# Nanobody variants against an Actinomycetes N-acetyltransferase

The target was an N-acetyltransferase from Actinomycetes.

Target sequence: MIADVSEVTLRPVDDGNRAAVVALDVTPAQQNYVAGVADSIDDALRYPEAMPWYRAIYAGDDPVGFVMISDNIPPGDQTLLGPYFLWRLLVDARHQGRGHGRAALNLVLNYLRTRPGCTELLTSVVPGEISSPLGFYLHLGFQDTGRYFDGERVLRLPLNG

Starting nanobody (both chains numbered sequentially): EVQLVESGGGLVQPGGSLRLSCAASGVTYLRSLLGWFRQAPGKGREFVATHRNTRTSRRTNYADSVKGRFTISRDNAGNSVYLQMNSLRAEDTAVYYCLFGILTPYDTDDKYKYWGQGTQVTVSS

Co-folded model of the target and the binder:
């Protein structure tokens, strides 16, 4: 059987798609843990030291999500977990459960394989809440490191494996 | 150095509104715990609201006594934090203090907290 899925791609956010991408949203329960797209783009503009890199996630011609990473944070900054850190990964509530997050993450990993010294992608989550994104990231293949940064549990996704 | 300056306090009738501002310098908002405490005459300092921000999360918390009436927010430029206070009551009368906490890798509470000098809010007929 051949799965009939729209091809997932990563596209720049530009004047032509910004309104549609900014309108994407996670469930209300998830919003307490994941900043929305507009806030994420504002953070990227305000904090260039976090080396932001972001894309809209498309299924075919439809914007369905947003991904942002920190891309190669310089080694001297002890206040930012990195050098490669998953800052935001969201899939619009209407499009969840269709593999878009995993497909987007795989495309991000392909990009990261081209980046200096990249052996893993890190992220962190607020622990202890049932609506926390922890289960989502574990399902995507992240491993719980058992460590904390800024009161959040650190997860890792090795590129080799 | 971190410096916090509150403004926006004043005298207001019950049911009225005020918006407190806290101008912050010497801070980085990307990894921050911002908030408001208050102190009524003869009482200890009471938690009002906090906004915690990291790259992966944004969370607000409110004291039960102010939920639904007060909203903490921040300037997207990152230099100010606000407390919008609606439906004010006499028991909201207090000096309101802005706070800034420095997040650390081990999340030790309050080690690097900084406080403003306070702004008076008086709710009376």

All structures and binding effects here were computed and would need confirmation by experiment.

## 1. R58K and L103F

R58K in CDR2 with L103F in CDR3 came out behind the starting design in the prediction. Binder R58 had formed salt bridges with target D39 and D43, while L103 rested against target D150. Lysine kept the charge but may bridge acids less well than arginine's broad tip. The variant could not be placed reliably, leaving the cause uncertain.

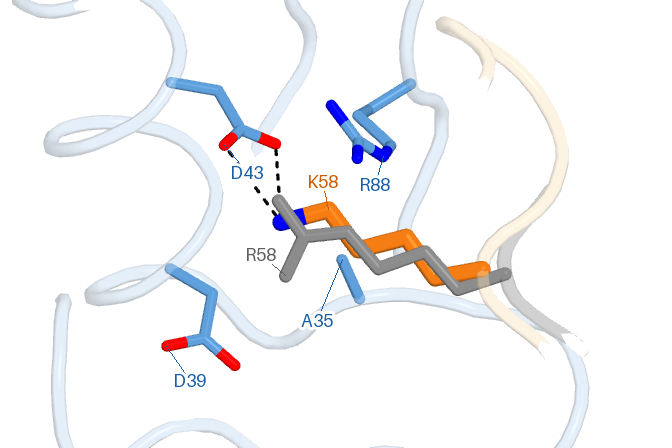
R58K near target D39, D43 and R88, with the old side chain gray, the new one orange and target residues blue. Throughout, dashed lines are the polar contacts of just the one model drawn; the text counts only contacts that most of the models share.

## 2. R55Y and T56S

Predicted affinity was far lower with the CDR2 mutations R55Y and T56S. Binder R55 had lain against target L80, F85 and W87, and T56 against F85 and S124. No dependable binding mode emerged. A rigid ring may have fitted poorly, and serine lacked threonine's methyl group for contact with the target.

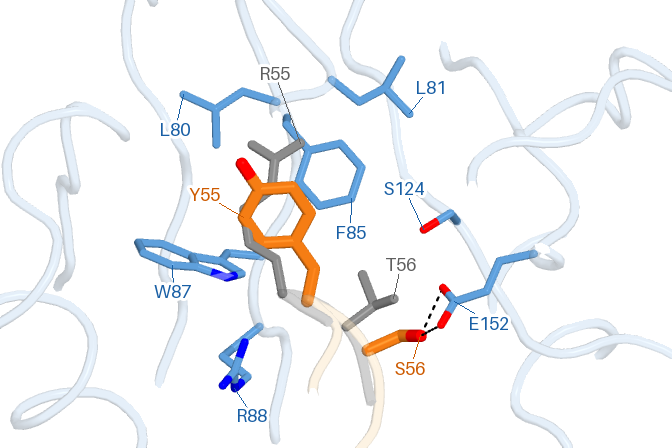
R55Y and T56S beside target F85, W87, S124 and E152.

## 3. R52H and R55M

R52H and R55M, both in CDR2, were predicted to diminish binding. Binder R52 had hydrogen-bonded to the target's D150 backbone, and R55 to target S70 and the L81 backbone. Histidine is shorter than arginine and methionine lacks its donors, but the modelled complex was too uncertain to implicate either.

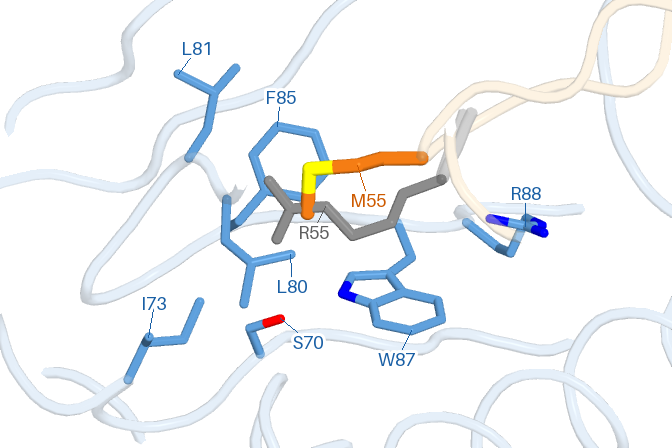
R55M among target S70, L81, F85 and W87.

## 4. L30M and S57G

The variant combining L30M in CDR1 with S57G in CDR2 came out far behind in the prediction. Binder L30 had nestled against target Y47 and W87, and S57 had hydrogen-bonded to target E152. Glycine removed the hydroxyl, and both mutations added flexibility, which might explain why no convincing arrangement was found.

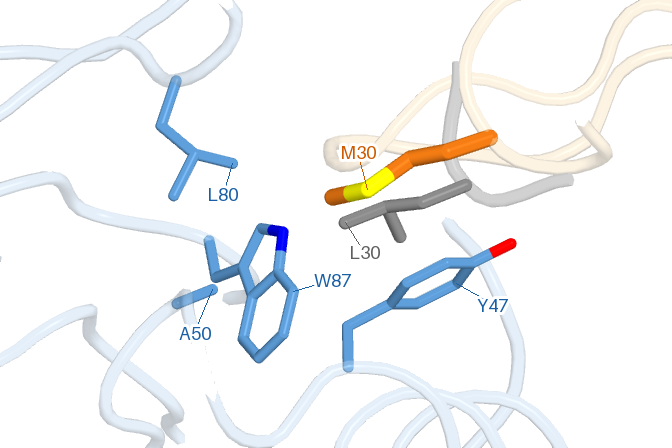
L30M near target Y47, L80 and W87.

## 5. R31N and P105I

R31N in CDR1 and P105I in CDR3 were together predicted to boost binding, and this variant became the best design so far. Binder N31 kept the hydrogen bond to the target's T79 backbone and reached F149. It gave up the salt bridge to target D150, which binder R52 and R59 now engaged.

Where proline had touched only target F149, I105 also reached Q78 and L81 and made a backbone-to-backbone hydrogen bond with Q78. Isoleucine's branched side chain and backbone NH, which proline lacks, plausibly suited this site, although the mutations' contributions were not separated.

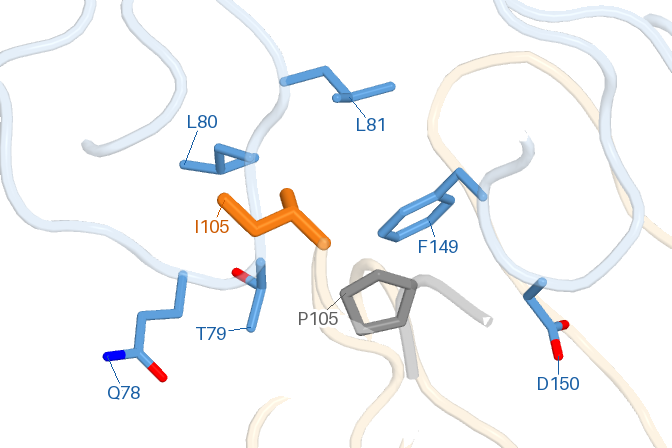
P105I beside target Q78, L81 and F149.

## 6. T28M and R59L

Predicted affinity was far lower than for the best design so far when T28M in CDR1 accompanied R59L in CDR2. Binder position 28 only grazed the target with either side chain. L59 touched target Y33 and V126 but lost arginine's salt bridges to D150 and E152, suggesting that nonpolar contact was a poor substitute for charge there.

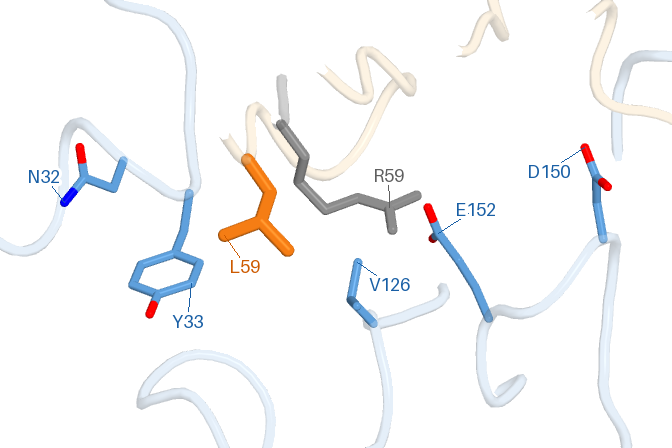
R59L near target Y33, V126, D150 and E152.

## 7. R55M and T56V

In CDR2, R55M with T56V came out ahead in the prediction and was carried forward. Binder M55 lay against target L81, F85 and W87 and retained a backbone hydrogen bond to R88. V56 stayed against target F85 and S124 without threonine's hydrogen bonds to S124 and E152.

Nonpolar side chains may have suited this aromatic patch by avoiding the cost of stripping water from polar groups. R55M had come out behind in variant 3, so its predicted effect seemed to depend on the accompanying mutations.

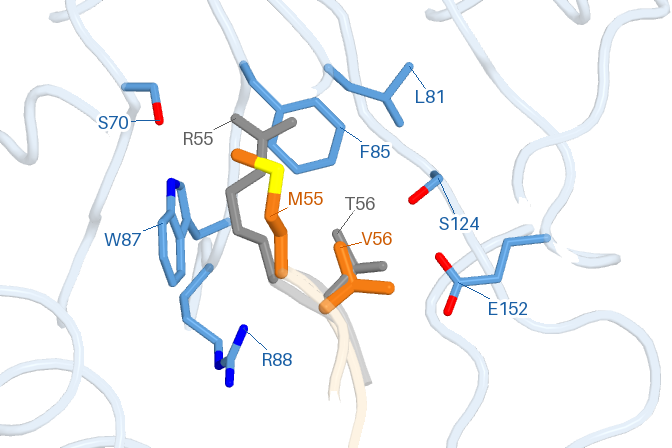
R55M and T56V against target L81, F85, W87 and S124.

## 8. R59N and K111D

Pairing R59N in CDR2 with K111D in CDR3 was predicted to diminish binding. Binder R59 had formed salt bridges with target D150 and E152, and K111 with D150. Neither replacement kept a lasting contact. Binder R52 gained a bridge to target E152, but this apparently did not offset the loss of positive charge beside the acids.

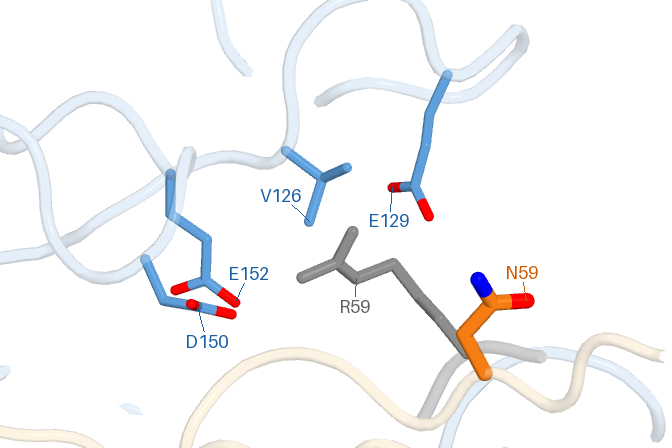
R59N near target V126, E129, D150 and E152.

## 9. L30V and R58E

L30V in CDR1 and R58E in CDR2 gave a much lower predicted affinity. The shorter binder V30 still touched target Y47 but no longer W87. E58 lost arginine's contact with target D39 and its salt bridge to D43, probably because these acids repelled glutamate.

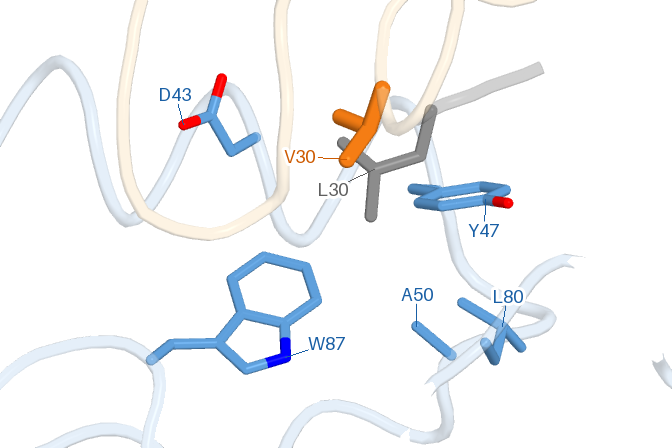
L30V near target Y47, L80 and W87.

## 10. L30V and I102H

With I102H in CDR3 as its partner, L30V came out behind in the prediction. This time binder V30 touched target D43, Y47 and W87, and H102 rested on target T79 as isoleucine had. Binder M55 lost contact with target L81, as in variant 9, hinting that shortening residue 30 disturbed the neighboring fit.

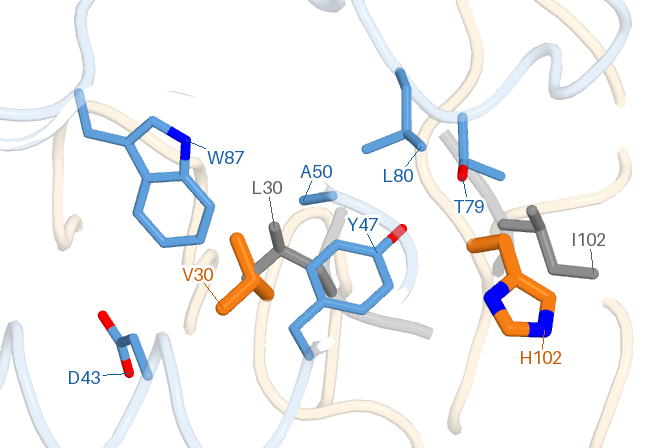
L30V and I102H near target Y47, T79 and W87.

## 11. L103M and T104L

The adjacent CDR3 mutations L103M and T104L were predicted to diminish binding. Binder M103 kept the contacts with target F149 and D150, and L104 the one with Q78. Elsewhere, binder Y106 and R58 lost touch with target Q78 and D39 respectively, while I105 gained T79 and L80. These mixed changes offered no clear explanation.

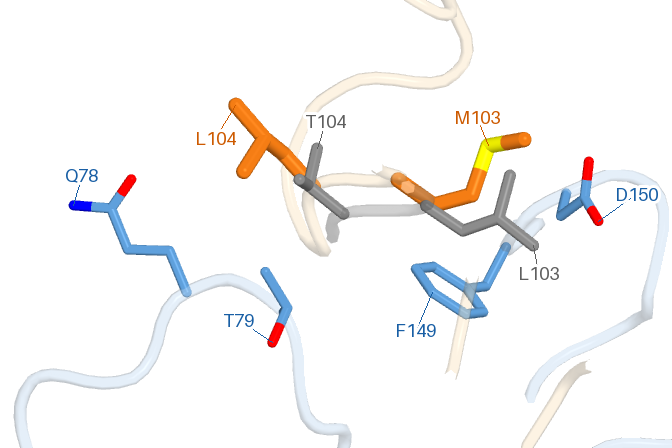
L103M and T104L beside target Q78, F149 and D150.

## 12. N31D and D107Y

N31D in CDR1 plus D107Y in CDR3 fell far behind in the prediction. Binder N31 had hydrogen-bonded to the target's T79 backbone and touched F149, whereas D107 had no persistent partner. Aspartate lacked the amide donor and brought negative charge toward target D150, a possible cause that the unreliable model could not confirm.

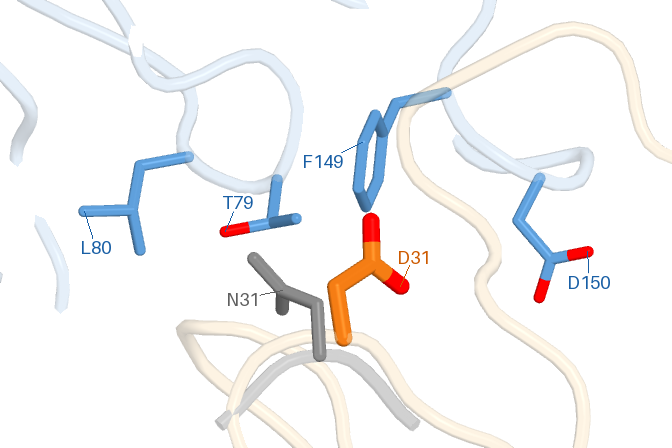
N31D near target T79, F149 and D150, with the variant overlaid on the earlier design's pose.

## 13. N53A and T104L

Predicted affinity was lower for N53A in CDR2 combined with T104L in CDR3. Binder A53 lost asparagine's faint contact with target Y47, and L104 remained against target Q78. As in variant 11, binder R58 lost contact with target D39. The shared outcome suggested that leucine was unhelpful beside the polar glutamine, though it was never tested alone.

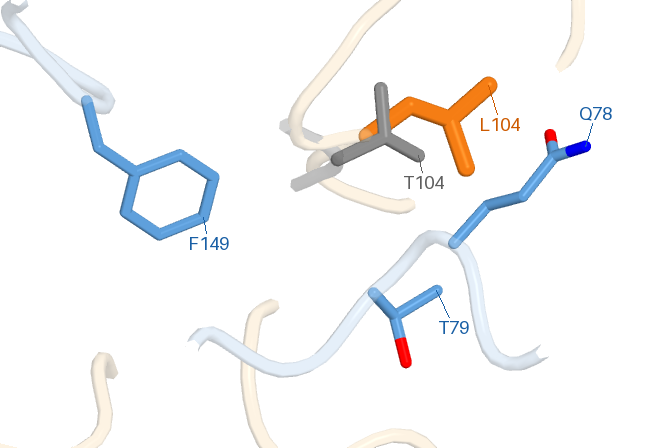
T104L near target Q78, T79 and F149.

## 14. M55P and D107T

M55P in CDR2 and D107T in CDR3 were predicted to diminish binding sharply. Binder D107 had made no stable contact, but M55 had covered target L81, F85 and W87 and hydrogen-bonded through its backbone to R88. Proline probably lacked the reach and constrained the loop, though the variant's placement was unresolved.

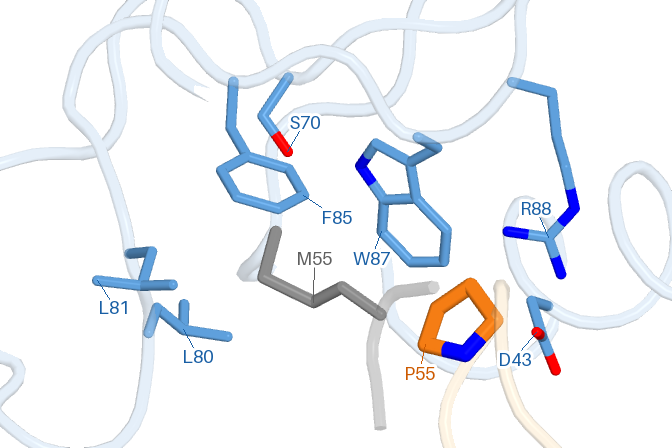
M55P near target L81, F85, W87 and R88, with the variant superimposed on the earlier design's pose.

## 15. L30Y and R59E

The prediction put L30Y in CDR1 with R59E in CDR2 far behind the best design so far. No trustworthy complex was obtained. Tyrosine may have crowded leucine's site against target Y47 and W87, while glutamate would be expected to repel target D150 and E152, the former partners of binder R59.

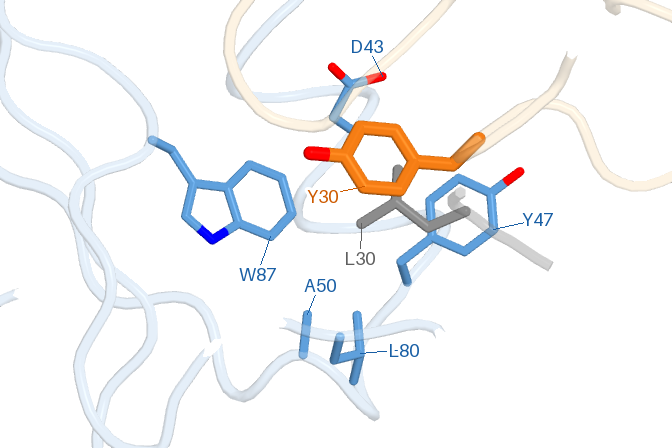
L30Y near target Y47, L80 and W87.

## 16. T104S and I105P

T104S and I105P, the latter restoring the original CDR3 proline, lowered predicted affinity. Binder S104 hydrogen-bonded to the target's Q78 backbone, and P105 touched target T79, L80, L81 and F149 and made a backbone hydrogen bond to R147. However, isoleucine's backbone bond to target Q78 disappeared, as did the salt bridge from binder K111 to target D150. Those losses may have outweighed the gains, consistent with variant 5.

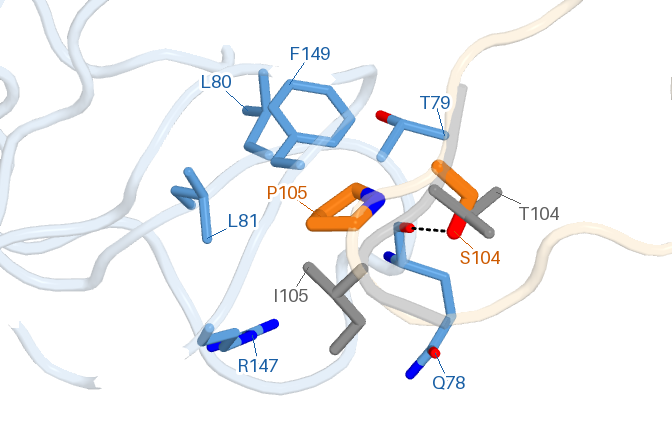
T104S and I105P beside target Q78, L81, R147 and F149.

## 17. R52T and N53K

R52T and N53K in CDR2 raised predicted affinity, and both were kept. Binder T52 lost arginine's salt bridge and only brushed target D150, but binder R59 and K111 still paired with that acid. K53 replaced a marginal contact with target Y47 by a salt bridge to D43. Positive charge may have been more useful there than crowded around D150.

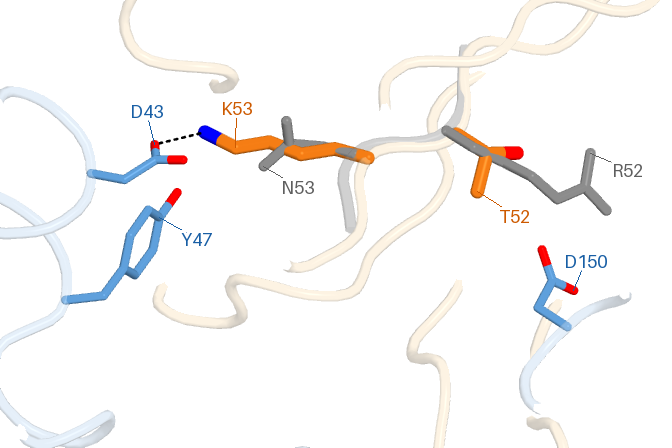
R52T and N53K near target D43, Y47 and D150.

## The final design

Variant 17 was the best overall. It carried R31N, R52T, N53K, R55M, T56V and P105I, came out far ahead of the starting design in the prediction, and had a confidently modelled interface.

Final sequence: EVQLVESGGGLVQPGGSLRLSCAASGVTYLNSLLGWFRQAPGKGREFVATHTKTMVSRRTNYADSVKGRFTISRDNAGNSVYLQMNSLRAEDTAVYYCLFGILTIYDTDDKYKYWGQGTQVTVSS

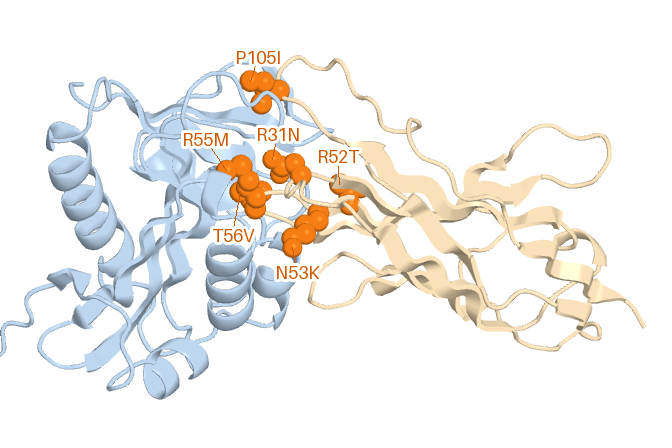
The whole final complex, with the target pale blue, the binder pale orange and side chains that differ from the start as orange spheres.

## What the predictions favor

The predictions favored a nonpolar center: binder L30 against target Y47, L80 and W87, M55 against L81, F85 and W87, and V56 against F85 and S124. Positive charges flanked it, with binder K53 and R58 facing the target's D39/D43 patch and R59 and K111 facing D150/E152. Binder T54 and S57 added hydrogen bonds to target E152.

At the target's Q78–L81 loop, the favored binder residues were a neutral hydrogen-bonding N31, a small polar T104 and a branched I105 with its backbone NH available. Binder L103 covered target F149 and D150.

Judging from paired mutations, the predictions argued against acids at binder positions 31, 58, 59 and 111, removing the charge at 59, and replacing L30. They also disfavored tyrosine or proline at 55, leucine at 104 and proline at 105.